Mutations in a small binder for an AB hydrolase-1 domain-containing protein

The target is the AB hydrolase-1 domain-containing protein from Candidatus Lokiarchaeota archaeon.

Target sequence: MAEAKERPSIFANIDSELPEEQLSKLFLEAIMEWIEDIEERYIETNGITLHTVIIGEGEPLVLLHGFPDFWYGWKNLVPLIKDKFQLIIPDMRGYNLSDKPEGVENYRIELLIEDIIGLVKELNLKSIFLTGHDWGGVLSWFIAEKYPDKIRKLGIIKI
Starting binder sequence: MSKAELEFEAALAALEYLRLAARDPEKGRRFFDSEVRPLLARMSPERAERVEGILERRVEEARRQ

In silico complex, binder last:
Amino acid sequence: MAEAKERPSIFANIDSELPEEQLSKLFLEAIMEWIEDIEERYIETNGITLHTVIIGEGEPLVLLHGFPDFWYGWKNLVPLIKDKFQLIIPDMRGYNLSDKPEGVENYRIELLIEDIIGLVKELNLKSIFLTGHDWGGVLSWFIAEKYPDKIRKLGIIKI
Amino acid sequence: MSKAELEFEAALAALEYLRLAARDPEKGRRFFDSEVRPLLARMSPERAERVEGILERRVEEARRQ
């Protein structure tokens, strides 16, 4: 029985060939700009495991991505506030390096809310700043509505 | 408003400015003057200058694309 398995990293293939060279270059430049500040964690929450990137120090701020421009939206925000906030950026269920349970019933809004609340608990945070873009903005509103005592400020980023 | 809340609000306003300025520089400028500048004025001069520098660079980069 496997006891502890190493999960993949966003740093995999940094030195590999670059298909779609322009997109890969922008991604690498962003990583190199933040490499000393980046922490990766796999966090068990609500029955699944979420890959989570943590950047910066300060008050906890959770950033909930939308589709598909998650990187570019956060690229403009991160340098503005990473020295004032601890940015907590999960891949939501079904995305990137996070668990992808089968079946549409595993993607109900109620489950996604509990994913984030469980993540906050696993990080030992009593309350957070919260922002989301696009669909992540919708989720952020539902989180703040259901758990207002856990949200210090809510921000929604327009499309 | 706490210092953290000011930083949060200023960052969100700054992000909206970048979105507006990319589409309409004049509208972006008006938004900056009405919504961003007052928040930056409540920060230390060094912090405000750093934020403005970041925004200036992002606008310049958007114009090259």

Structures and effects on binding alike are computed here, not measured, and any of them may be mistaken.

1. The starting design serves as the first reference. Its helix 1 carries a leucine at position 12. What happens if that residue becomes a long, positively charged one, p.Leu12Arg?

Result: predicted affinity decreases greatly, and the reference stays as it is. The binder's Leu12 packs against the target's Gly155 and Ile157, and Arg12 still touches both. Elsewhere, though, the binder's Phe8 loses the target's Thr131, Leu15 loses Asn76, and Arg47 loses its salt bridge with Asp83. A likely reason is that a charged side chain is a poor partner for a nonpolar residue such as Ile157.

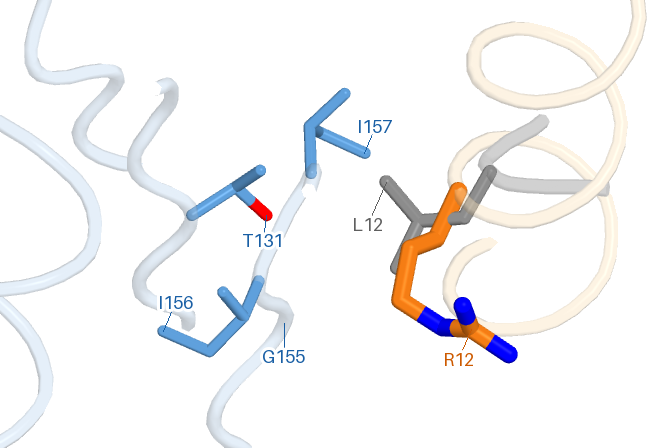
Close-up of p.Leu12Arg, with the old side chain in gray, the new one in orange and the target's Thr131, Gly155, Ile156 and Ile157 in blue. Dashes in these pictures mark polar contacts in a single prediction; the discussion ignores those that don't recur across predictions.

2. Glu9 sits on the same helix of the reference. Can an aromatic residue stand in for an acidic one here, as in p.Glu9Tyr?

Result: this mutation is predicted to impair binding severely, so Glu9 is kept. In the reference, Glu9 lies against the target's Lys153 and forms a salt bridge with it. Tyr9 makes only slight contact with that lysine. The binder's Phe8 also loses Thr131, and its Leu12 loses Gly155. The probable cause is charge: tyrosine is normally neutral and cannot replace the salt bridge.

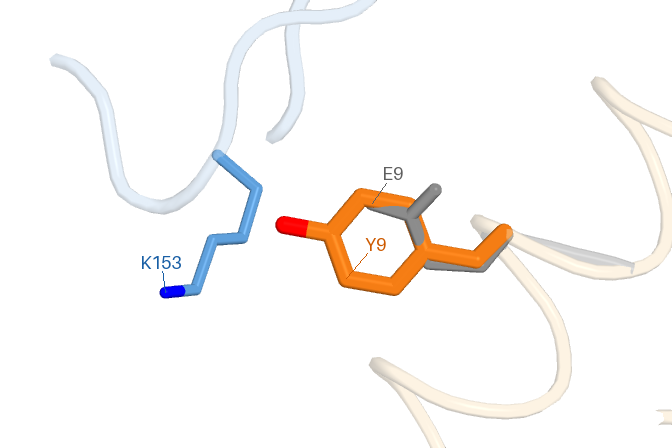
Close-up of p.Glu9Tyr, with the old binder laid onto the new pose and the target's Lys153 drawn.

3. Next door is Phe8, also on helix 1. Is a smaller, non-aromatic but still greasy side chain enough, as in p.Phe8Ile?

Result: predicted affinity decreases, plainly though not as drastically as in the two variants above, and Phe8 remains in the reference. Phe8 reaches seven target residues: Leu61, Phe85, Phe129, Thr131, Lys153, Leu154 and Gly155. Ile8 keeps only Leu61, Phe85 and Phe129. Around it, the binder's Ala4 gains Phe85, while Glu5 loses Phe129 and Glu9 loses its packing on Lys153. Isoleucine is probably too small to cover the same surface.

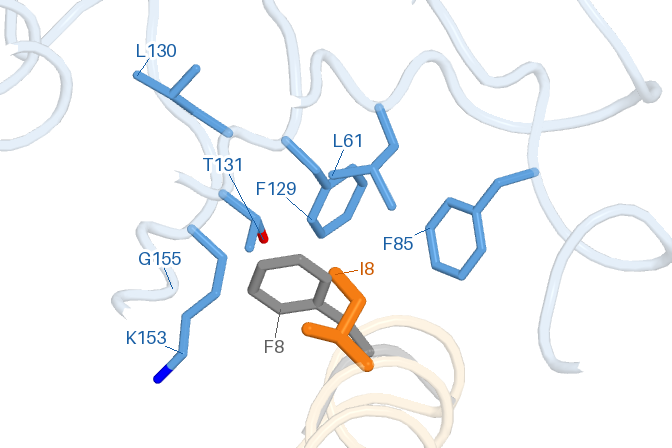
Close-up of p.Phe8Ile, with the target's Leu61, Phe85, Phe129, Leu130, Thr131, Lys153 and Gly155 drawn.

4. Over on helix 3, the reference has Arg47. Does the interface tolerate a neutral, nonpolar residue there, p.Arg47Leu?

Result: the variant is predicted to bind far worse, and Arg47 stays. In the reference this arginine forms a salt bridge with the target's Asp83 and hydrogen-bonds to the backbone of Leu80. It also lies along Lys84, despite the like charges. For Leu47 the model offers no reliable placement, so its new contacts cannot be described. Leucine can make neither the salt bridge nor the side-chain hydrogen bond, which may well account for the loss.

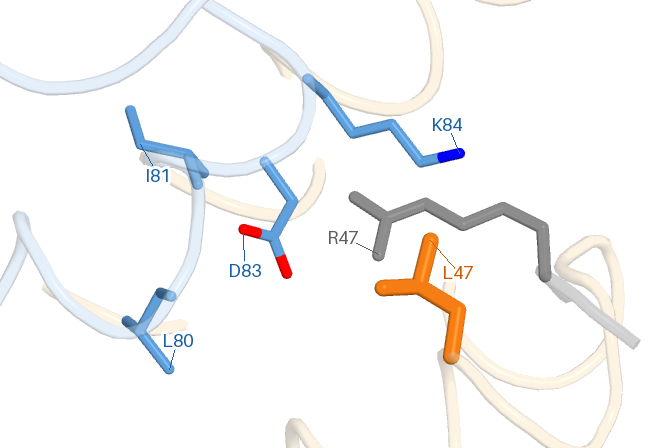
Close-up of p.Arg47Leu, with the target's Leu80, Ile81, Asp83 and Lys84 drawn.

5. Back on helix 1, Leu15 lies one turn beyond Ala11 and Leu12. Could an arginine work at this position, p.Leu15Arg?

Result: predicted affinity drops sharply, and the reference is unchanged. Leu15 rests against the target's Asn76. The mutated complex is not modelled with confidence, so where Arg15 would go is unknown. The outcome suggests that a bulky positive charge is unwelcome here, though the single contact in the reference does not explain so large an effect.

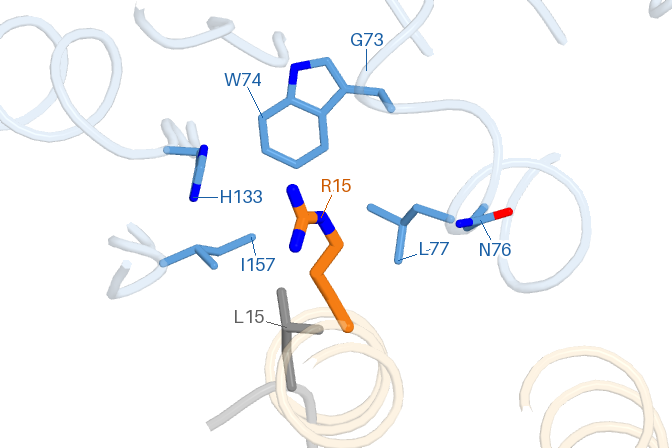
Close-up of p.Leu15Arg, with the target's Gly73, Trp74, Asn76, Leu77, His133 and Ile157 drawn.

6. If isoleucine is too small at position 8, does a larger aromatic residue do better than phenylalanine? The variant is p.Phe8Trp.

Result: no; it is predicted to impair binding strongly, and Phe8 is retained. Trp8 still packs on the target's Leu61, Phe85, Phe129, Lys153, Leu154 and Gly155, and even gains a hydrogen bond to Thr131. Its neighbors pay, however: the binder's Glu9 loses both its packing and its salt bridge with Lys153, and Leu12 loses Gly155. Tryptophan's extra bulk may be what disturbs them.

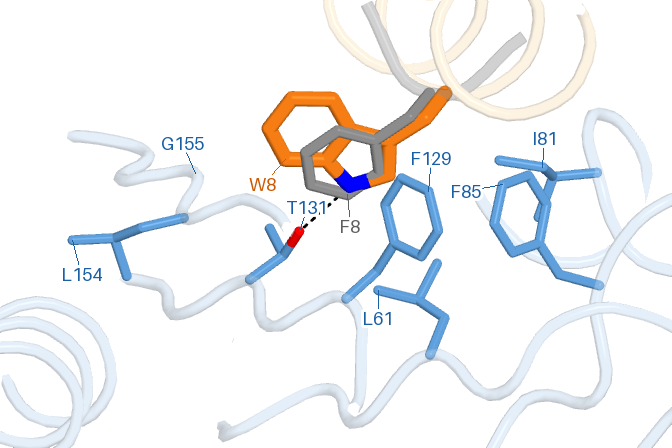
Close-up of p.Phe8Trp, with the target's Leu61, Ile81, Phe85, Phe129, Thr131, Leu154 and Gly155 drawn.

7. Leu55 is on helix 3 of the reference. Would a bigger, aromatic side chain be an advantage there, p.Leu55Phe?

Result: predicted affinity is much lower, and Leu55 stays in place. In the reference it packs on the target's Leu80. The variant has no trustworthy pose, so there are no new contacts to compare. Both side chains are nonpolar, which points to size or shape as the likelier problem.

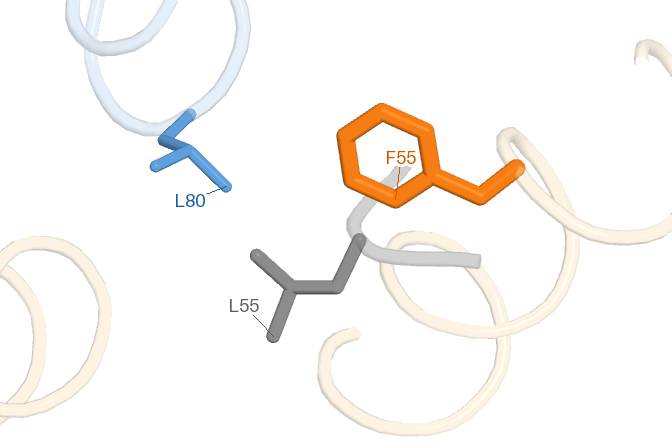
Close-up of p.Leu55Phe, with the variant laid onto the earlier design's pose and the target's Leu80 drawn.

8. Position 8 once more: what if the side chain is both smaller and polar, p.Phe8Asn?

Result: the computed effect is a large loss of affinity, and the reference keeps Phe8. All seven of that residue's target contacts are in doubt, because Asn8 cannot be placed reliably. Asparagine offers neither the aromatic ring nor the greasy surface that suits the target's Leu61, Phe85 and Phe129, a plausible reason for the result.

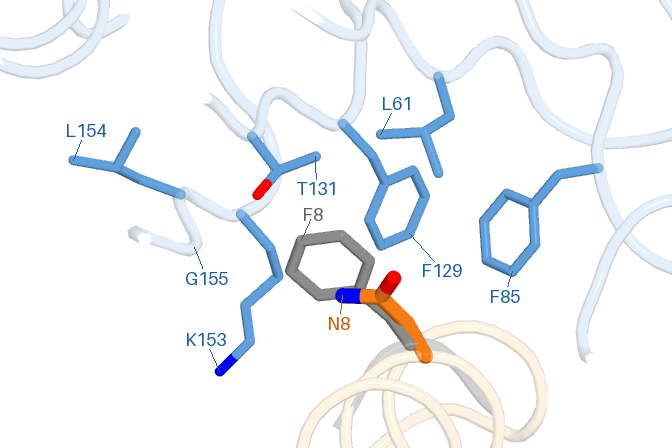
Close-up of p.Phe8Asn, with the variant laid onto the earlier design's pose and the target's Leu61, Phe85, Phe129, Thr131, Lys153, Leu154 and Gly155 drawn.

9. Ala11 is a very small residue on helix 1. Does a modest increase in greasy bulk help, p.Ala11Val?

Result: it is predicted to impair binding badly, so Ala11 remains. Locally the contacts look richer: Ala11 touches the target's Ile81, and Val11 touches Leu77 as well. The binder's Arg19 also gains Ile159, and Arg58 gains Asn76. Against that, Phe8 loses Thr131 and Leu15 loses Asn76. Perhaps there is little room for the added bulk, but the contacts alone do not account for so large a drop.

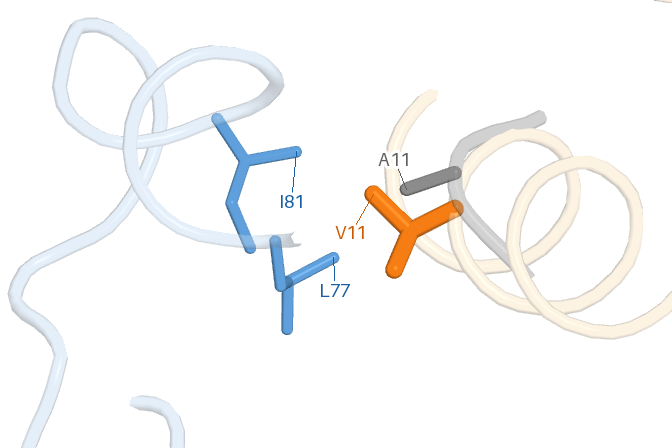
Close-up of p.Ala11Val, with the target's Leu77 and Ile81 drawn.

10. Glu7, also on helix 1, is acidic. What does shortening the side chain while keeping its charge do, p.Glu7Asp?

Result: this mutation is predicted to improve binding, and the reference now carries Asp7. Glu7 packs on the target's Lys84 and Phe85, whereas Asp7 only grazes these two and Ile81. Elsewhere the binder's Leu12 gains Leu77, and Glu16 gains Ile157. The gain may come from those neighbors settling better, since the direct contacts at position 7 become weaker.

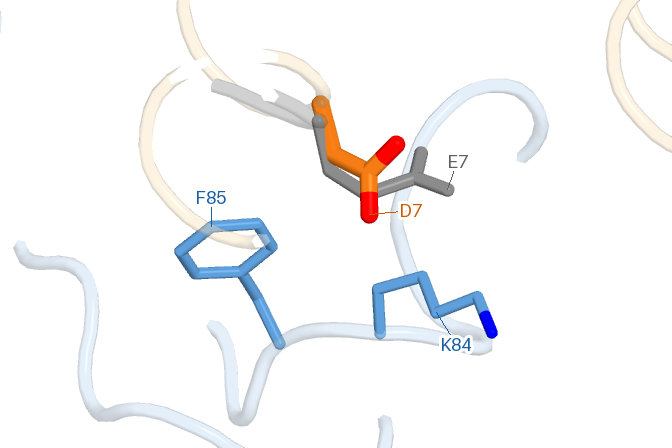
Close-up of p.Glu7Asp, with the target's Lys84 and Phe85 drawn.

11. With Asp7 in the reference, does position 11 accept a small but charged residue, p.Ala11Asp?

Result: predicted affinity falls steeply, and Ala11 is kept. It packs on the target's Ile81, and the model finds no dependable position for Asp11. A negative charge beside a nonpolar isoleucine is a probable source of trouble.

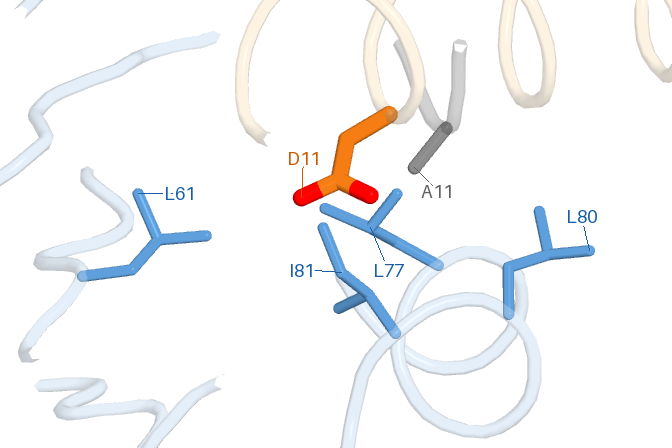
Close-up of p.Ala11Asp, with the variant laid onto the earlier design's pose and the target's Leu61, Leu77, Leu80 and Ile81 drawn.

12. Glu16 lies further along helix 1. Does the shorter acid suit this position, p.Glu16Asp?

Result: yes, predicted affinity increases, and the reference now holds both Asp7 and Asp16. Glu16 packs on the target's Ile157 and Ile159 and hydrogen-bonds to the backbone of Lys158. Asp16 keeps all of this, adds packing on Lys158 and also hydrogen-bonds to the backbone of Ile159. The binder's Glu35 gains a salt bridge with Lys158, while Leu20 loses Ile159. The extra polar contacts plausibly favor the shorter side chain.

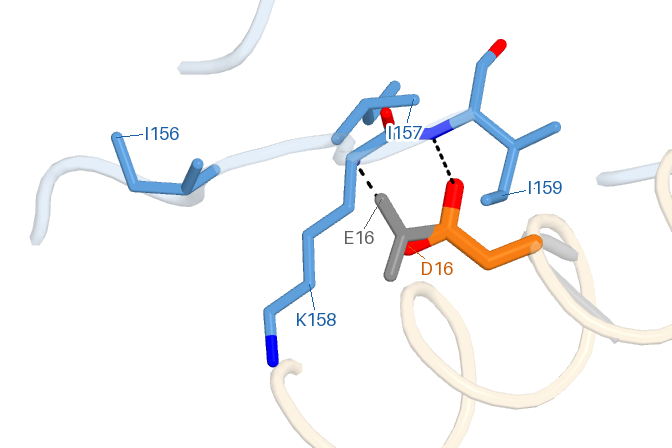
Close-up of p.Glu16Asp, with the target's Ile156, Ile157, Lys158 and Ile159 drawn.

13. Since two isoleucines lie close to Asp16, might a greasy residue do as well, p.Asp16Val?

Result: the variant is predicted to bind less well, and Asp16 stays. Val16 packs only on the target's Ile159 and has no side-chain hydrogen bond to offer the backbone of Lys158 or Ile159. The binder's Phe8 gains Leu154 and Leu20 regains Ile159, but Phe8 loses Thr131, Glu35 loses its salt bridge with Lys158, and Arg58 loses one with Glu33. Valine's lack of polarity and charge is the likely weakness.

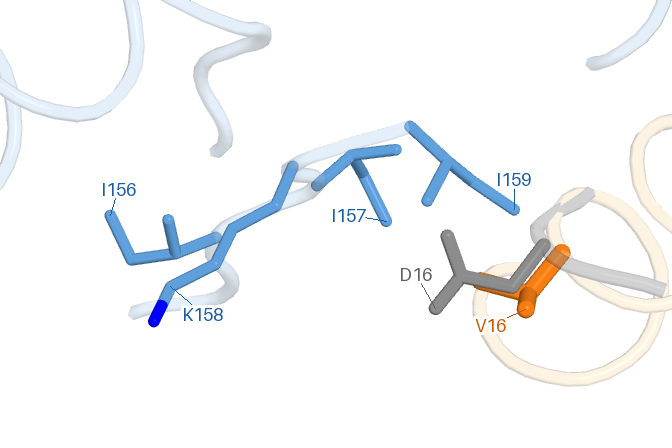
Close-up of p.Asp16Val, with the target's Ile156, Ile157, Lys158 and Ile159 drawn.

14. Position 11 again, now with a larger greasy residue: what does p.Ala11Ile do?

Result: it is predicted to impair binding heavily, and the reference is unchanged. Ala11's contact is with the target's Ile81, and Ile11 has no confidently modelled place. As with valine, the added size seems the likeliest obstacle, since isoleucine is as nonpolar as the site could ask.

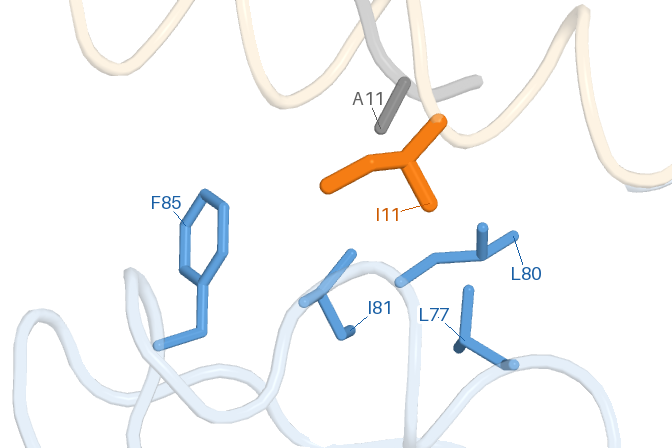
Close-up of p.Ala11Ile, with the target's Leu77, Leu80, Ile81 and Phe85 drawn.

15. On helix 3, Arg58 of the reference is charged. How much does that matter, p.Arg58Ile?

Result: very little; predicted affinity is about the same, and Arg58 is kept. It forms a salt bridge with the target's Glu33, which Ile58 gives up for packing on Asn76. The binder's Arg19 also loses a hydrogen bond to His133. The new packing may offset these losses, or they may count for little.

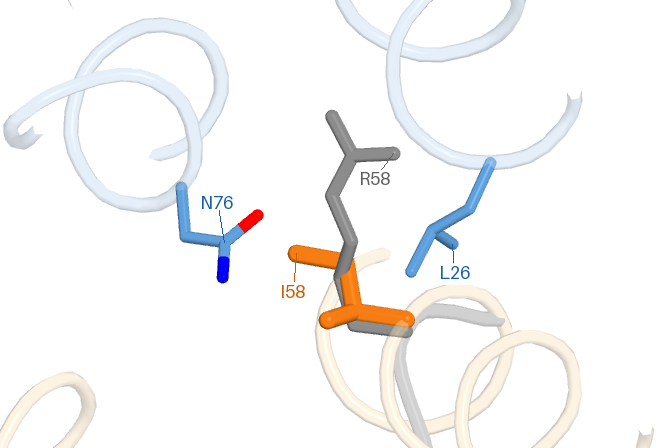
Close-up of p.Arg58Ile, with the old binder laid onto the new pose and the target's Leu26 and Asn76 drawn.

16. The reference has changed at positions 7 and 16 since isoleucine was placed at position 8. Does p.Phe8Ile fare differently now?

Result: it fares worse still, with a large predicted loss of affinity, and Phe8 stays. In this reference, Phe8 packs on the target's Leu61, Phe85, Phe129, Thr131, Lys153 and Gly155. This time Ile8 has no reliable pose at all. The smaller side chain again seems unable to fill the site, though why the penalty grows is not clear.

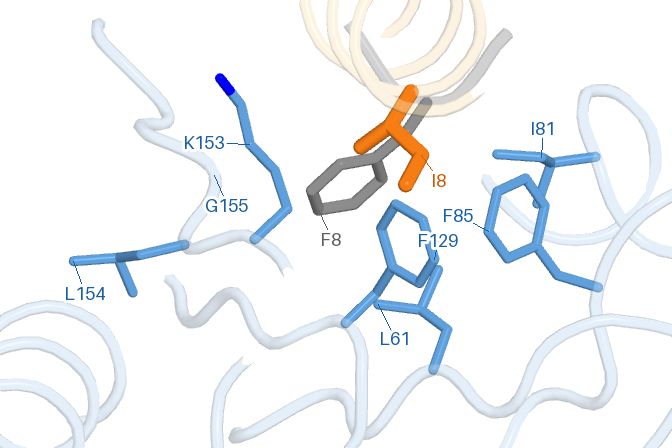
Close-up of p.Phe8Ile, with the variant laid onto the earlier design's pose and the target's Leu61, Ile81, Phe85, Phe129, Lys153, Leu154 and Gly155 drawn.

The best design overall is the last reference, p.Glu7Asp + p.Glu16Asp, which is predicted to bind far better than the start. Each mutation is predicted to help when it is added.

Final binder sequence: MSKAELDFEAALAALDYLRLAARDPEKGRRFFDSEVRPLLARMSPERAERVEGILERRVEEARRQ

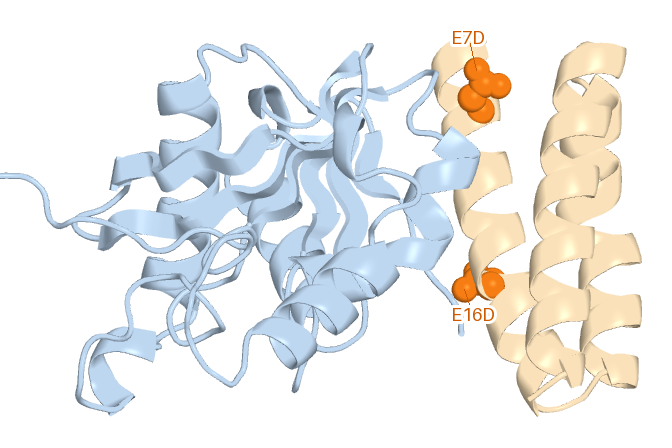
The whole final complex, with the target in pale blue, the binder in pale orange and the side chains that differ from the start as orange spheres.

What does this target want from a binder? The predictions favor phenylalanine at position 8, set among the target's Leu61, Phe85 and Phe129: isoleucine, asparagine and tryptophan all do worse. They favor a very small, uncharged residue at position 11, near Ile81, where valine, isoleucine and aspartate all fail. Leucines suit positions 12, 15 and 55; arginine is costly at the first two and phenylalanine at the third, though other replacements are untested.

Charge matters at the edges. Glu9 pairs with the target's Lys153, and Arg47 with Asp83; the one neutral replacement tried at each is predicted to cost much affinity. Aspartate is favored over glutamate at position 16, where it meets the backbone of Lys158 and Ile159, and over glutamate at position 7, for reasons the contacts leave open. Position 58 appears tolerant. The things to avoid are added bulk at position 11, positive charge at positions 12 and 15, and the loss of the charged partners of Lys153 and Asp83.